User: The target is phosphoribosylformylglycinamidine synthase from Thermoproteaceae, possibly one domain of it: MKYAVYLNVTYKPSIRDPEGETISKDLLGRLGYSVEVRAGKCLVLVIDAQSPEEAASNALKIAKEARLGNPNVHVVEVLKVAPL

The starting binder is a nanobody, numbered sequentially: DVQLVESGGGSVQAGGSLRLSCAASGRTYSIGRVAWFRQAPGKEREFVVAINLIYDTTSYADSVKGRFTISVDNAKDTVYLQMNSLKPEDTAVYYCAAQDRLTEDGERRKYWGLGTQVTVSS

In silico complex, binder last:
């Protein structure tokens, strides 16, 4: 069965996020908002698996092997798994 | 950090109903699973129900199936537990628990509320 696994790649909380800071200060700040922003990349992996749990596990294994994030500075997390 | 606050506990006669609330605050977007546990005097804490926000699934302990229903109000960051057809053996302190989403490194933080008392009298 095919599953869509939504992976989110963001900087670790302790690491500066220049894109998020730019959005917060230069875009939202100029509009009068006081909002902290953390920017990330959502990657949707279409995976054949026997369960949504297996699909999530396989997606995280692929992300690690393919270095979809840098483990020194990023967190790679599963946001959602949906059947297709 | 995430904080969880339960409410809605109280006393009710057998056959009655109560609705518990678990309000989350803080980094609520990191939560992937929410569950209710309960602990009766002299007993170990036991699982009641969970909702997995990653897979959009729910699971119930056999002892509460058909009587209890979990639901989510995302606009309020609140999870509800509707308890119907209550029995004296449902008497316990009910705890809301939450768990972070799955990550590549496998570490998941857990968060616990302080609990709310439910008493069901015969």
């Amino acid at each position: 069965m095919k599953y869509a696994v939504y992976l989110n790649v963001t900087y670790k909380p302790s690491i500066r996020d220049p894109e998020g800071e730019t959005i917060s200060k230069d875009l939202l700040g100029r509009l009068g908002y006081s909002v902290e922003v953390r920017a990330g990349k959502c990657l949707v992996l279409v995976i054949d698996a026997q369960s949504p749990e297996e699909a999530a596990s396989n997606a995280l294994k692929i992300a690690k092997e393919a270095r979809l994030g840098n483990p020194n500075v990023h967190v790679v997390e599963v946001l959602k798994v949906a059947p297709l | 950090d995430v904080q969880l606050v339960e409410s809605g506990g109280g006393s009710v006669q057998a056959g009655g109903s109560l609705r518990l609330s678990c309000a989350a605050s803080g980094r609520t977007y990191s939560i992937g699973r929410v569950a209710w546990f309960r602990q009766a005097p002299g007993k170990e804490r036991e699982f009641v129900v969970a909702i997995n926000l990653i897979y959009d699934t729910t699971s119930y302990a056999d002892s509460v199936k058909g009587r209890f229903t979990i639901s989510v109000d995302n606009a309020k960051d609140t999870v509800y537990l509707q308890m119907n057809s209550l029995k004296p053996e449902d008497t316990a302190v009910y705890y809301c628990a939450a768990q972070d989403r799955l990550t590549e490194d496998g570490e998941r933080r857990k968060y616990w509320g302080l609990g709310t008392q439910v008493t069901v009298s015969s």

Advisor: Every structure and binding outcome here is a prediction, with no measurement behind it.

User: The first trial is Arg27Tyr in the binder's CDR1, where arginine grazes the target's Pro13. Is the variant stronger or weaker than the start?

Advisor: Neither, it is predicted to be about on par, so arginine stays. Tyrosine rests more fully against Pro13, but this contact seems to matter little.

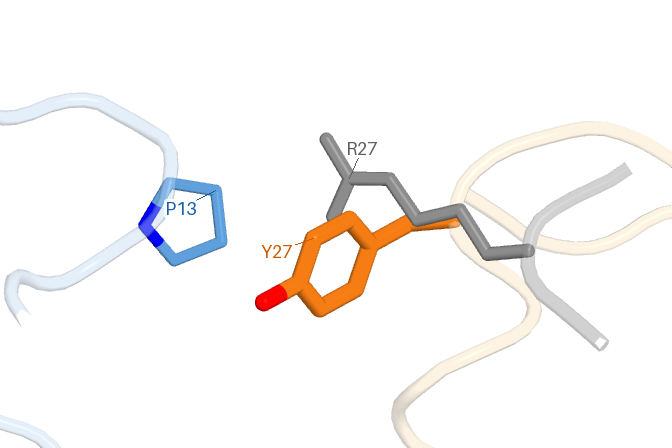
Arg27Tyr beside Pro13, with the old side chain gray, the new one orange and the target's residues blue. Here and below, any dashes link polar atoms that lie close in one sampled model; only those that persist from model to model count as bonds in the text.

User: Ile54 in CDR2 lies against the target's Lys80 and forms a backbone hydrogen bond with its Val81. Does Ile54Thr weaken or strengthen binding?

Advisor: It strengthens predicted binding and becomes the current lead. Threonine keeps both contacts, so they don't explain the gain, though a smaller, more polar group may suit this strand edge.

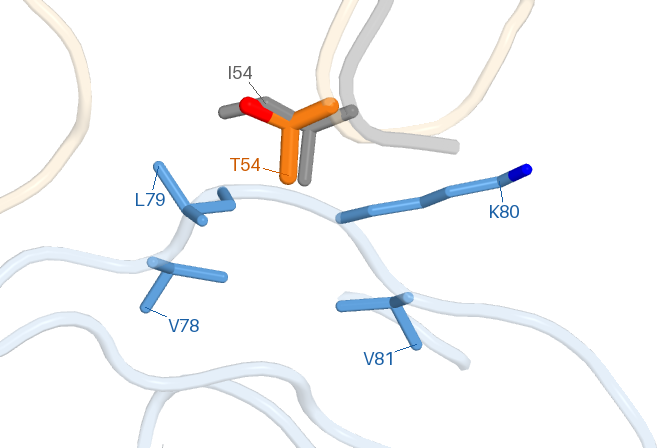
Ile54Thr with the target's Val78, Leu79, Lys80 and Val81.

User: Thr54 now holds those contacts. Is Thr54Phe a good or bad idea?

Advisor: Bad, as predicted binding drops sharply. No reliable binding arrangement emerges, perhaps because a ring is too bulky where the two backbones meet.

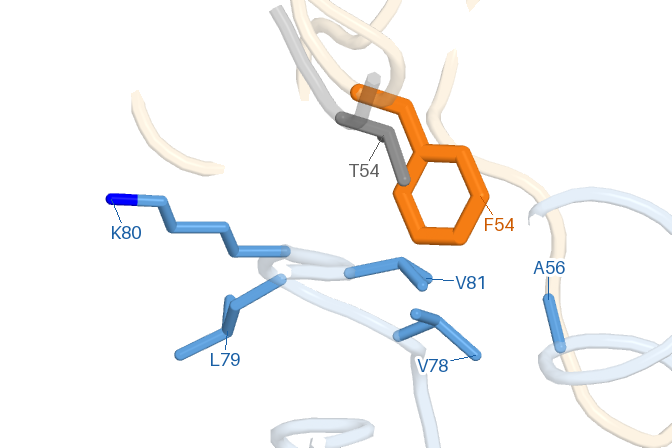
Thr54Phe with the target's Ala56 and Val78 through Val81.

User: Thr103 in CDR3 sits against the target's Glu77. Is Thr103Asn stronger or weaker than the current lead?

Advisor: They are about level in the predictions, so threonine stays. Asparagine, also small and polar, makes the same contact.

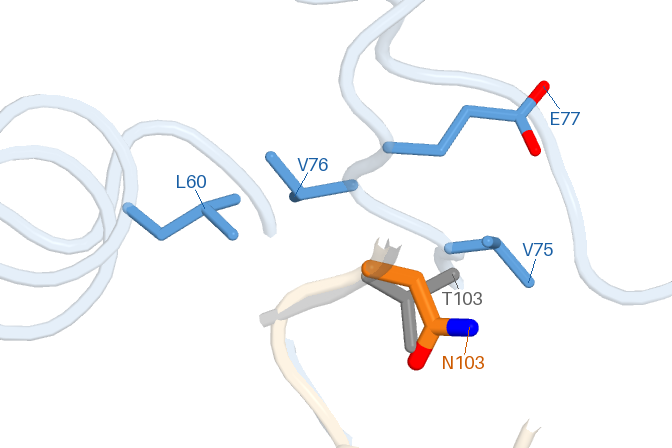
Thr103Asn with the target's Val75, Val76 and Glu77.

User: What do Thr54Ile and Tyr55Val do together? Thr54 meets the target's Lys80 and Val81, while Tyr55 covers its Pro52, Glu53 and Val81.

Advisor: They greatly weaken predicted binding. Isoleucine keeps the backbone bond and touches the target's Val78 through Lys80, but valine loses Glu53. Restoring isoleucine undoes the earlier gain, and valine probably adds to the loss by covering less of the target's helix.

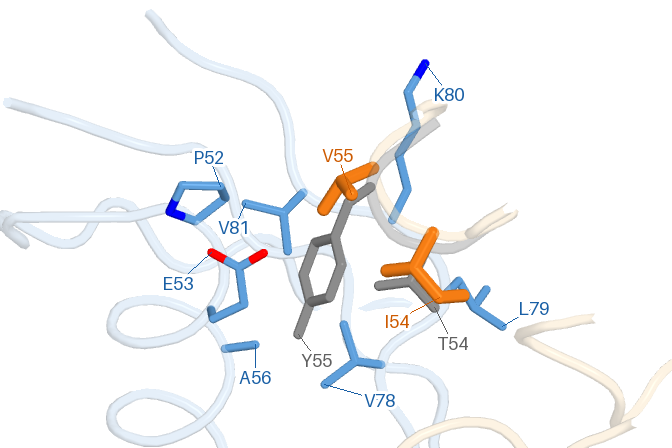
Thr54Ile and Tyr55Val with the target's Pro52, Glu53 and Val78 through Val81.

User: Is Tyr55His with Arg101Trp a good idea? Tyr55 covers that same patch, and in the current lead, CDR3's Arg101 forms a salt bridge with the target's Glu77 and leans on its Leu79.

Advisor: No, expected binding falls steeply, and the complex cannot be modelled with confidence. The smaller ring or the lost positive charge could be responsible.

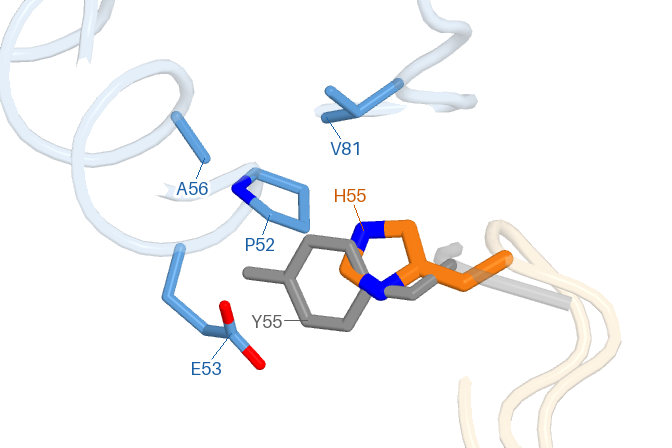
Tyr55His, laid onto the earlier design's pose, with the target's Pro52, Glu53, Ala56 and Val81.

User: From those same contacts, is Tyr55Arg with Arg101Lys stronger or weaker?

Advisor: Far weaker by prediction, again without a dependable pose. Lysine preserves the charge at 101, so charge there is apparently not enough to hold this variant, though either substitution may be at fault.

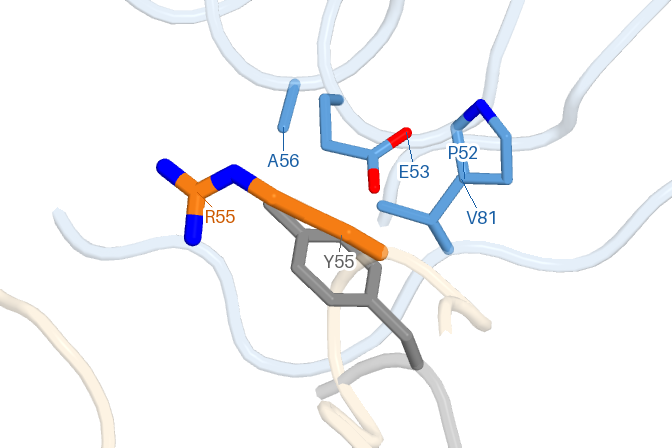
Tyr55Arg with the target's Pro52, Glu53, Ala56 and Val81.

User: Arg27 rests on the target's Pro13 in the current lead. Does Arg27Lys weaken or strengthen binding?

Advisor: Neither, predicted binding is steady and arginine stays. Lysine only brushes Pro13, again suggesting a peripheral contact.

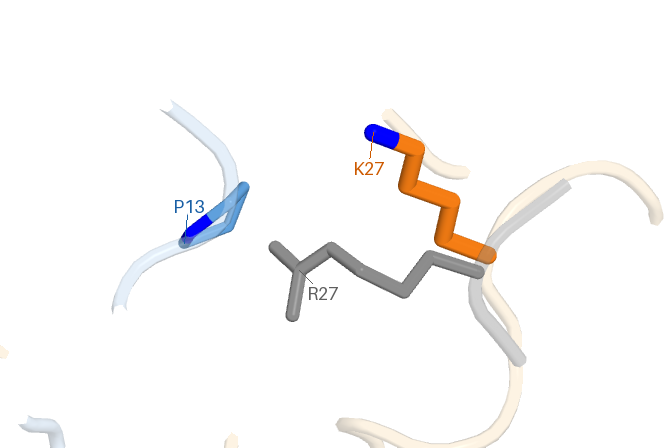
Arg27Lys beside the target's Pro13.

User: How about Arg101Gly with Glu104Tyr? Arg101 meets the target's Glu77 and Leu79. Glu104, also in CDR3, touches the target's Lys64 and Val76, sharing a backbone hydrogen bond with the latter.

Advisor: A bad idea in the predictions, with a large drop and no trustworthy pose. Glycine removes the salt bridge and may loosen the loop, but tyrosine's own effect cannot be separated out.

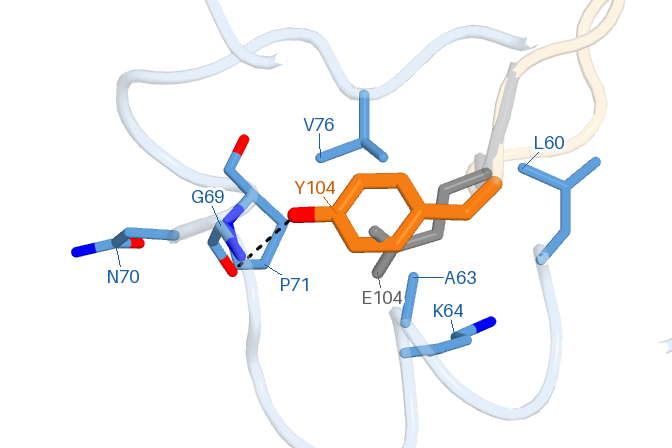
Glu104Tyr with the target's Leu60, Ala63, Lys64, Pro71 and Val76.

User: Thr103 still contacts the target's Glu77. Is Thr103Leu stronger or weaker?

Advisor: Neither, it is computed to be about equal and is not kept. Leucine touches Glu77 too, and the binder's Asp105 gains a salt bridge with the target's Lys64, to no evident benefit.

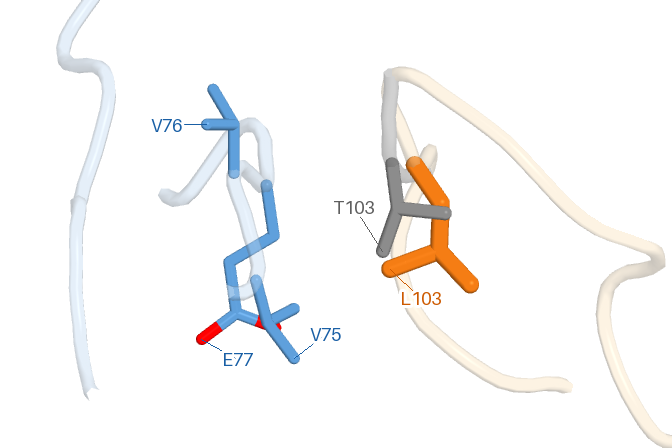
Thr103Leu with the target's Val75, Val76 and Glu77.

User: Leu102 in CDR3 touches the target's Leu60 and makes a backbone hydrogen bond with its Val78. What does Leu102Phe do?

Advisor: It weakens predicted binding. The hydrogen bond survives, but the ring lies on Val78 and loses Leu60. A rigid ring may fit poorly between helix and strand.

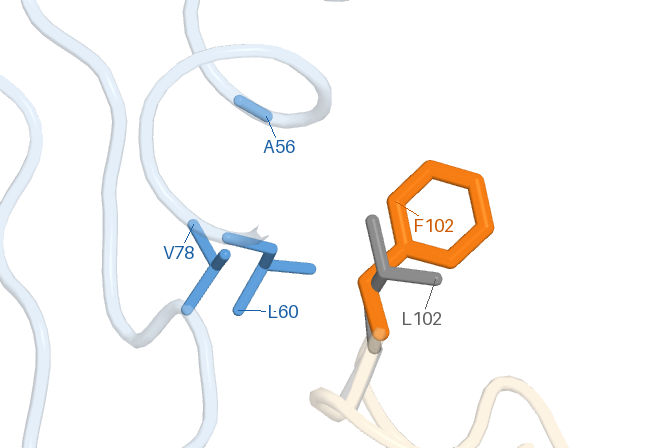
Leu102Phe with the target's Ala56, Leu60 and Val78.

User: Leu53 in CDR2 hardly reaches the target's Leu79. Is Leu53Tyr a good or bad idea?

Advisor: Good, as predicted affinity rises, making this the current lead. Tyrosine hardly reaches Leu79 either, and the binder's Thr54 stops resting on the target's Lys80, so the contacts don't account for the gain.

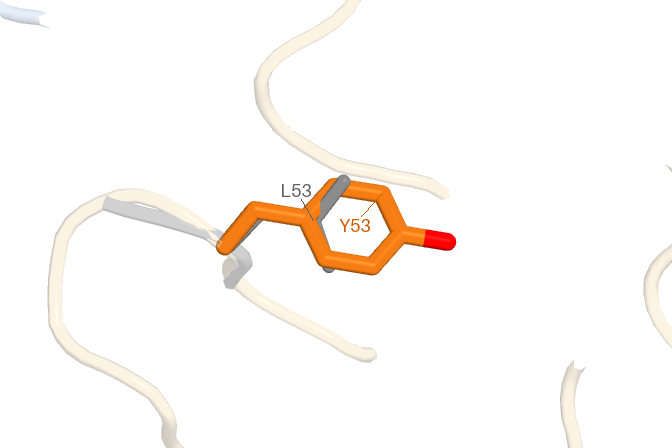
Leu53Tyr, with no target residue close enough to be drawn.

User: Tyr55 covers the target's Pro52, Glu53 and Val81. Is Tyr55His alone stronger or weaker?

Advisor: Weaker, according to the predictions. Histidine keeps Pro52 and hydrogen bonds to Glu53, but loses Val81. The binder's Thr54 regains the target's Lys80, and the binder's Asp56 forms a salt bridge with it. These gains apparently cannot replace the larger ring's coverage.

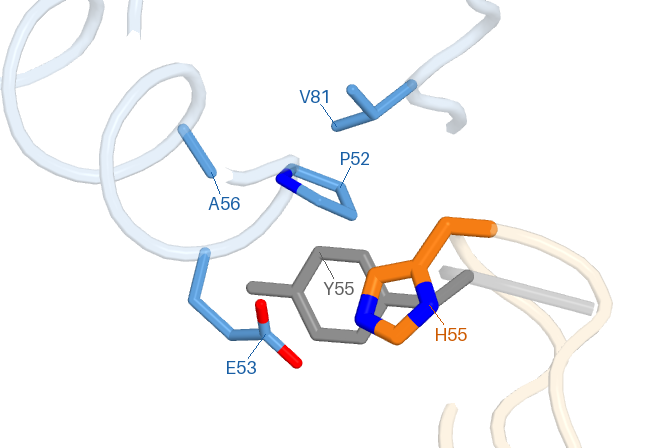
Tyr55His with the target's Pro52, Glu53, Ala56 and Val81.

User: With Tyr53 in the binder and Thr103 still against the target's Glu77, does Thr103Asn weaken or strengthen binding?

Advisor: Neither, modelled binding is steady again, and threonine stays. Asparagine keeps the Glu77 contact, so this position looks tolerant.

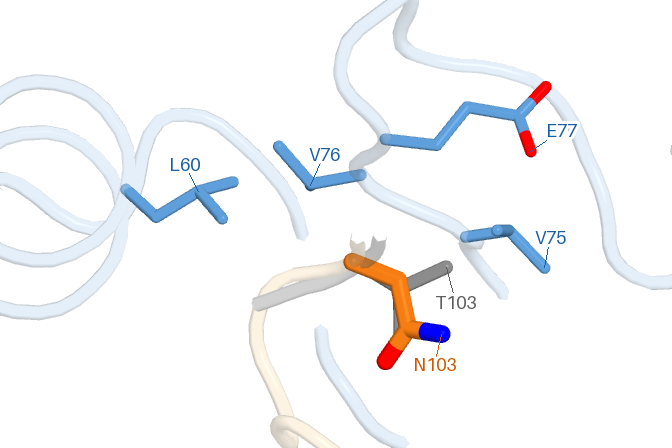
Thr103Asn with the target's Leu60, Val75, Val76 and Glu77.

User: Is Tyr55Phe a good or bad idea, given tyrosine's contacts with the target's Pro52, Glu53 and Val81?

Advisor: Neither, really. Predicted binding holds, and tyrosine stays. Phenylalanine keeps those contacts and adds the target's Ala56, while the binder's Thr54 picks up the target's Val78. The ring seems to matter more than the hydroxyl.

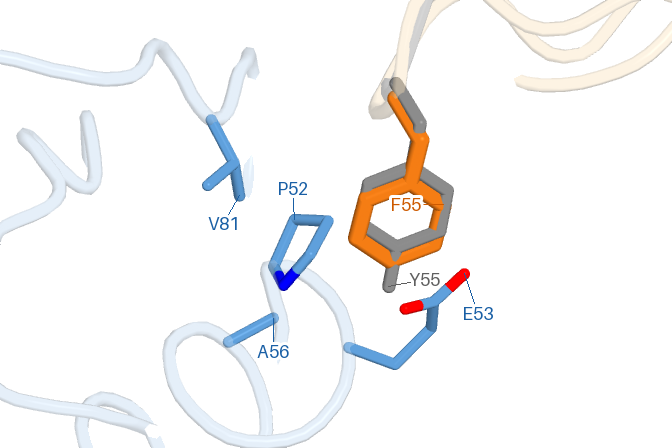
Tyr55Phe with the target's Pro52, Glu53, Ala56 and Val81.

User: Arg101 now lies against the target's Glu77 and Leu79, and Glu104 against its Lys64 and Val76. Is Arg101Gln with Glu104Lys stronger or weaker?

Advisor: It is predicted to be much weaker. Glutamine keeps Glu77 but loses Leu79. Lysine retains glutamate's contacts and adds the target's Ala63, but brings positive charge near its Lys64. Either lost packing or repulsion could explain the fall.

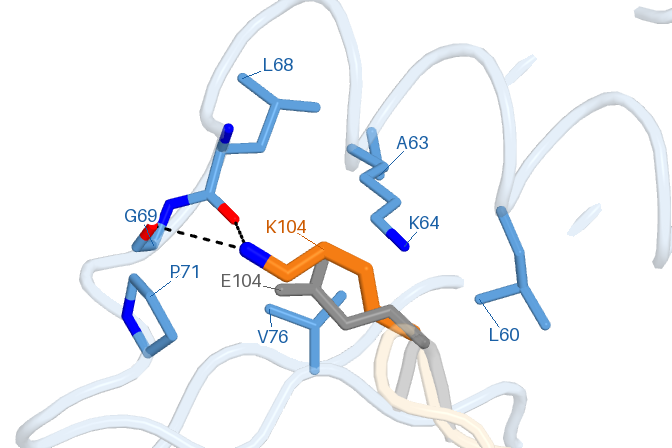
Glu104Lys with the target's Leu60, Ala63, Lys64 and Val76.

User: What do Tyr55Leu and Leu102Glu do? Tyr55 has its usual contacts, and Leu102 now touches the target's Leu60 and Val78, with the backbone bond to Val78.

Advisor: They weaken predicted binding. Leucine reaches the same residues as tyrosine, and glutamate keeps Leu60 and the bond but no longer packs against Val78. The binder's Thr54 gains the target's Val78 and Lys80. Losing the ring may be costly, but neither substitution is isolated.

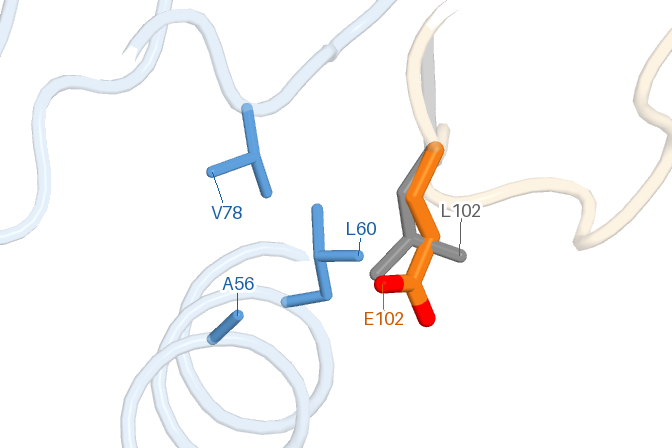
Leu102Glu with the target's Ala56, Leu60 and Val78.

User: Is Tyr55His with Glu104Leu a good idea? Tyr55 covers the target's Pro52, Glu53 and Val81, and Glu104 meets its Lys64 and Val76.

Advisor: No, expected binding drops heavily. Histidine reshapes the contacts as it does alone, and leucine keeps glutamate's contacts while adding the target's Leu60. The loss exceeds histidine's own, so leucine probably contributes, perhaps by removing a charge near Lys64 while covering little extra surface.

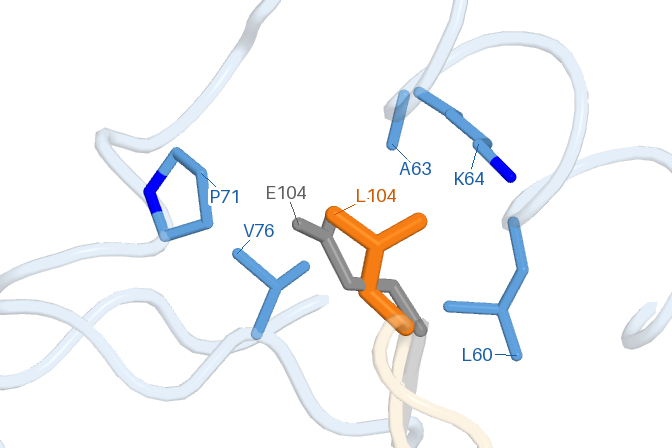
Glu104Leu with the target's Leu60, Ala63, Lys64, Pro71 and Val76.

User: Leu102 touches the target's Leu60 and Val78, and Glu104 its Lys64 and Val76, each with a backbone bond. Is Leu102Glu with Glu104Trp stronger or weaker?

Advisor: Stronger in the predictions, and it becomes the current lead. Glu102 keeps only its backbone bond. Trp104 keeps the old contacts and spreads over the target's Leu60, Ala63, Gly69, Asn70, Pro71 and Val75. The binder's Tyr29, Thr54 and Tyr55 also gain the target's Arg38, Val78 and Ala56, respectively. Tryptophan plausibly fills a hollow between helix, loop and strand, though neither substitution is tested alone.

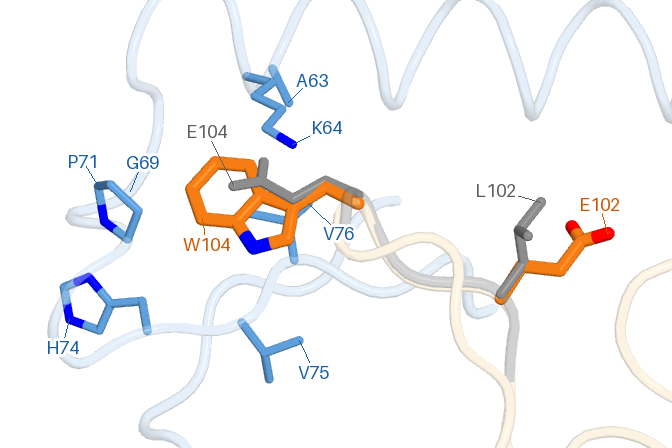
Glu104Trp and Leu102Glu with the target's Ala63, Lys64, Gly69, Pro71, Val75 and Val76.

User: Which design is best overall, and what does this target want?

Advisor: The best carries Leu53Tyr, Ile54Thr, Leu102Glu and Glu104Trp, and is predicted to bind far better than the start: DVQLVESGGGSVQAGGSLRLSCAASGRTYSIGRVAWFRQAPGKEREFVVAINYTYDTTSYADSVKGRFTISVDNAKDTVYLQMNSLKPEDTAVYYCAAQDRETWDGERRKYWGLGTQVTVSS

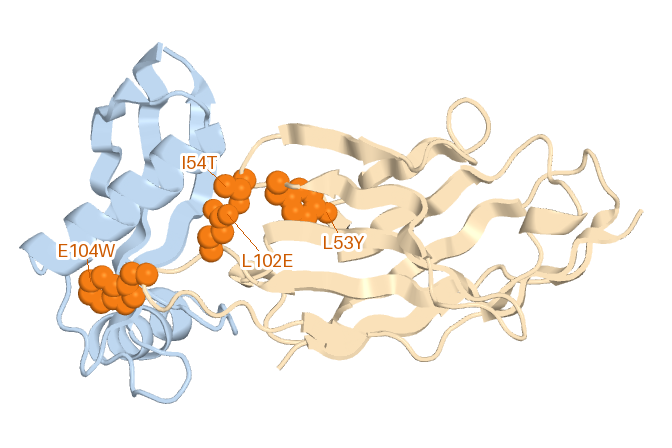
The final complex, with the target pale blue, the binder pale orange and the side chains that differ from the start as orange spheres.

The predictions favor a binder whose positions 54, 102 and 104 form backbone hydrogen bonds with the target's strand at Val81, Val78 and Val76. They prefer a small threonine at 54, tyrosine or phenylalanine at 55 over the target's Pro52 and Val81, and tryptophan at 104, paired with glutamate at 102. Tyrosine at 53 helps for unclear reasons. Arg101, against the target's Glu77 and Leu79, seems worth keeping, although it is only ever replaced alongside another substitution. Binder positions 27 and 103 tolerate every substitution tried.

The predictions argue against phenylalanine at 54 or 102 and histidine at 55. Less certainly, since these come only in pairs, they disfavor nonaromatic residues at 55 and lysine or leucine at 104.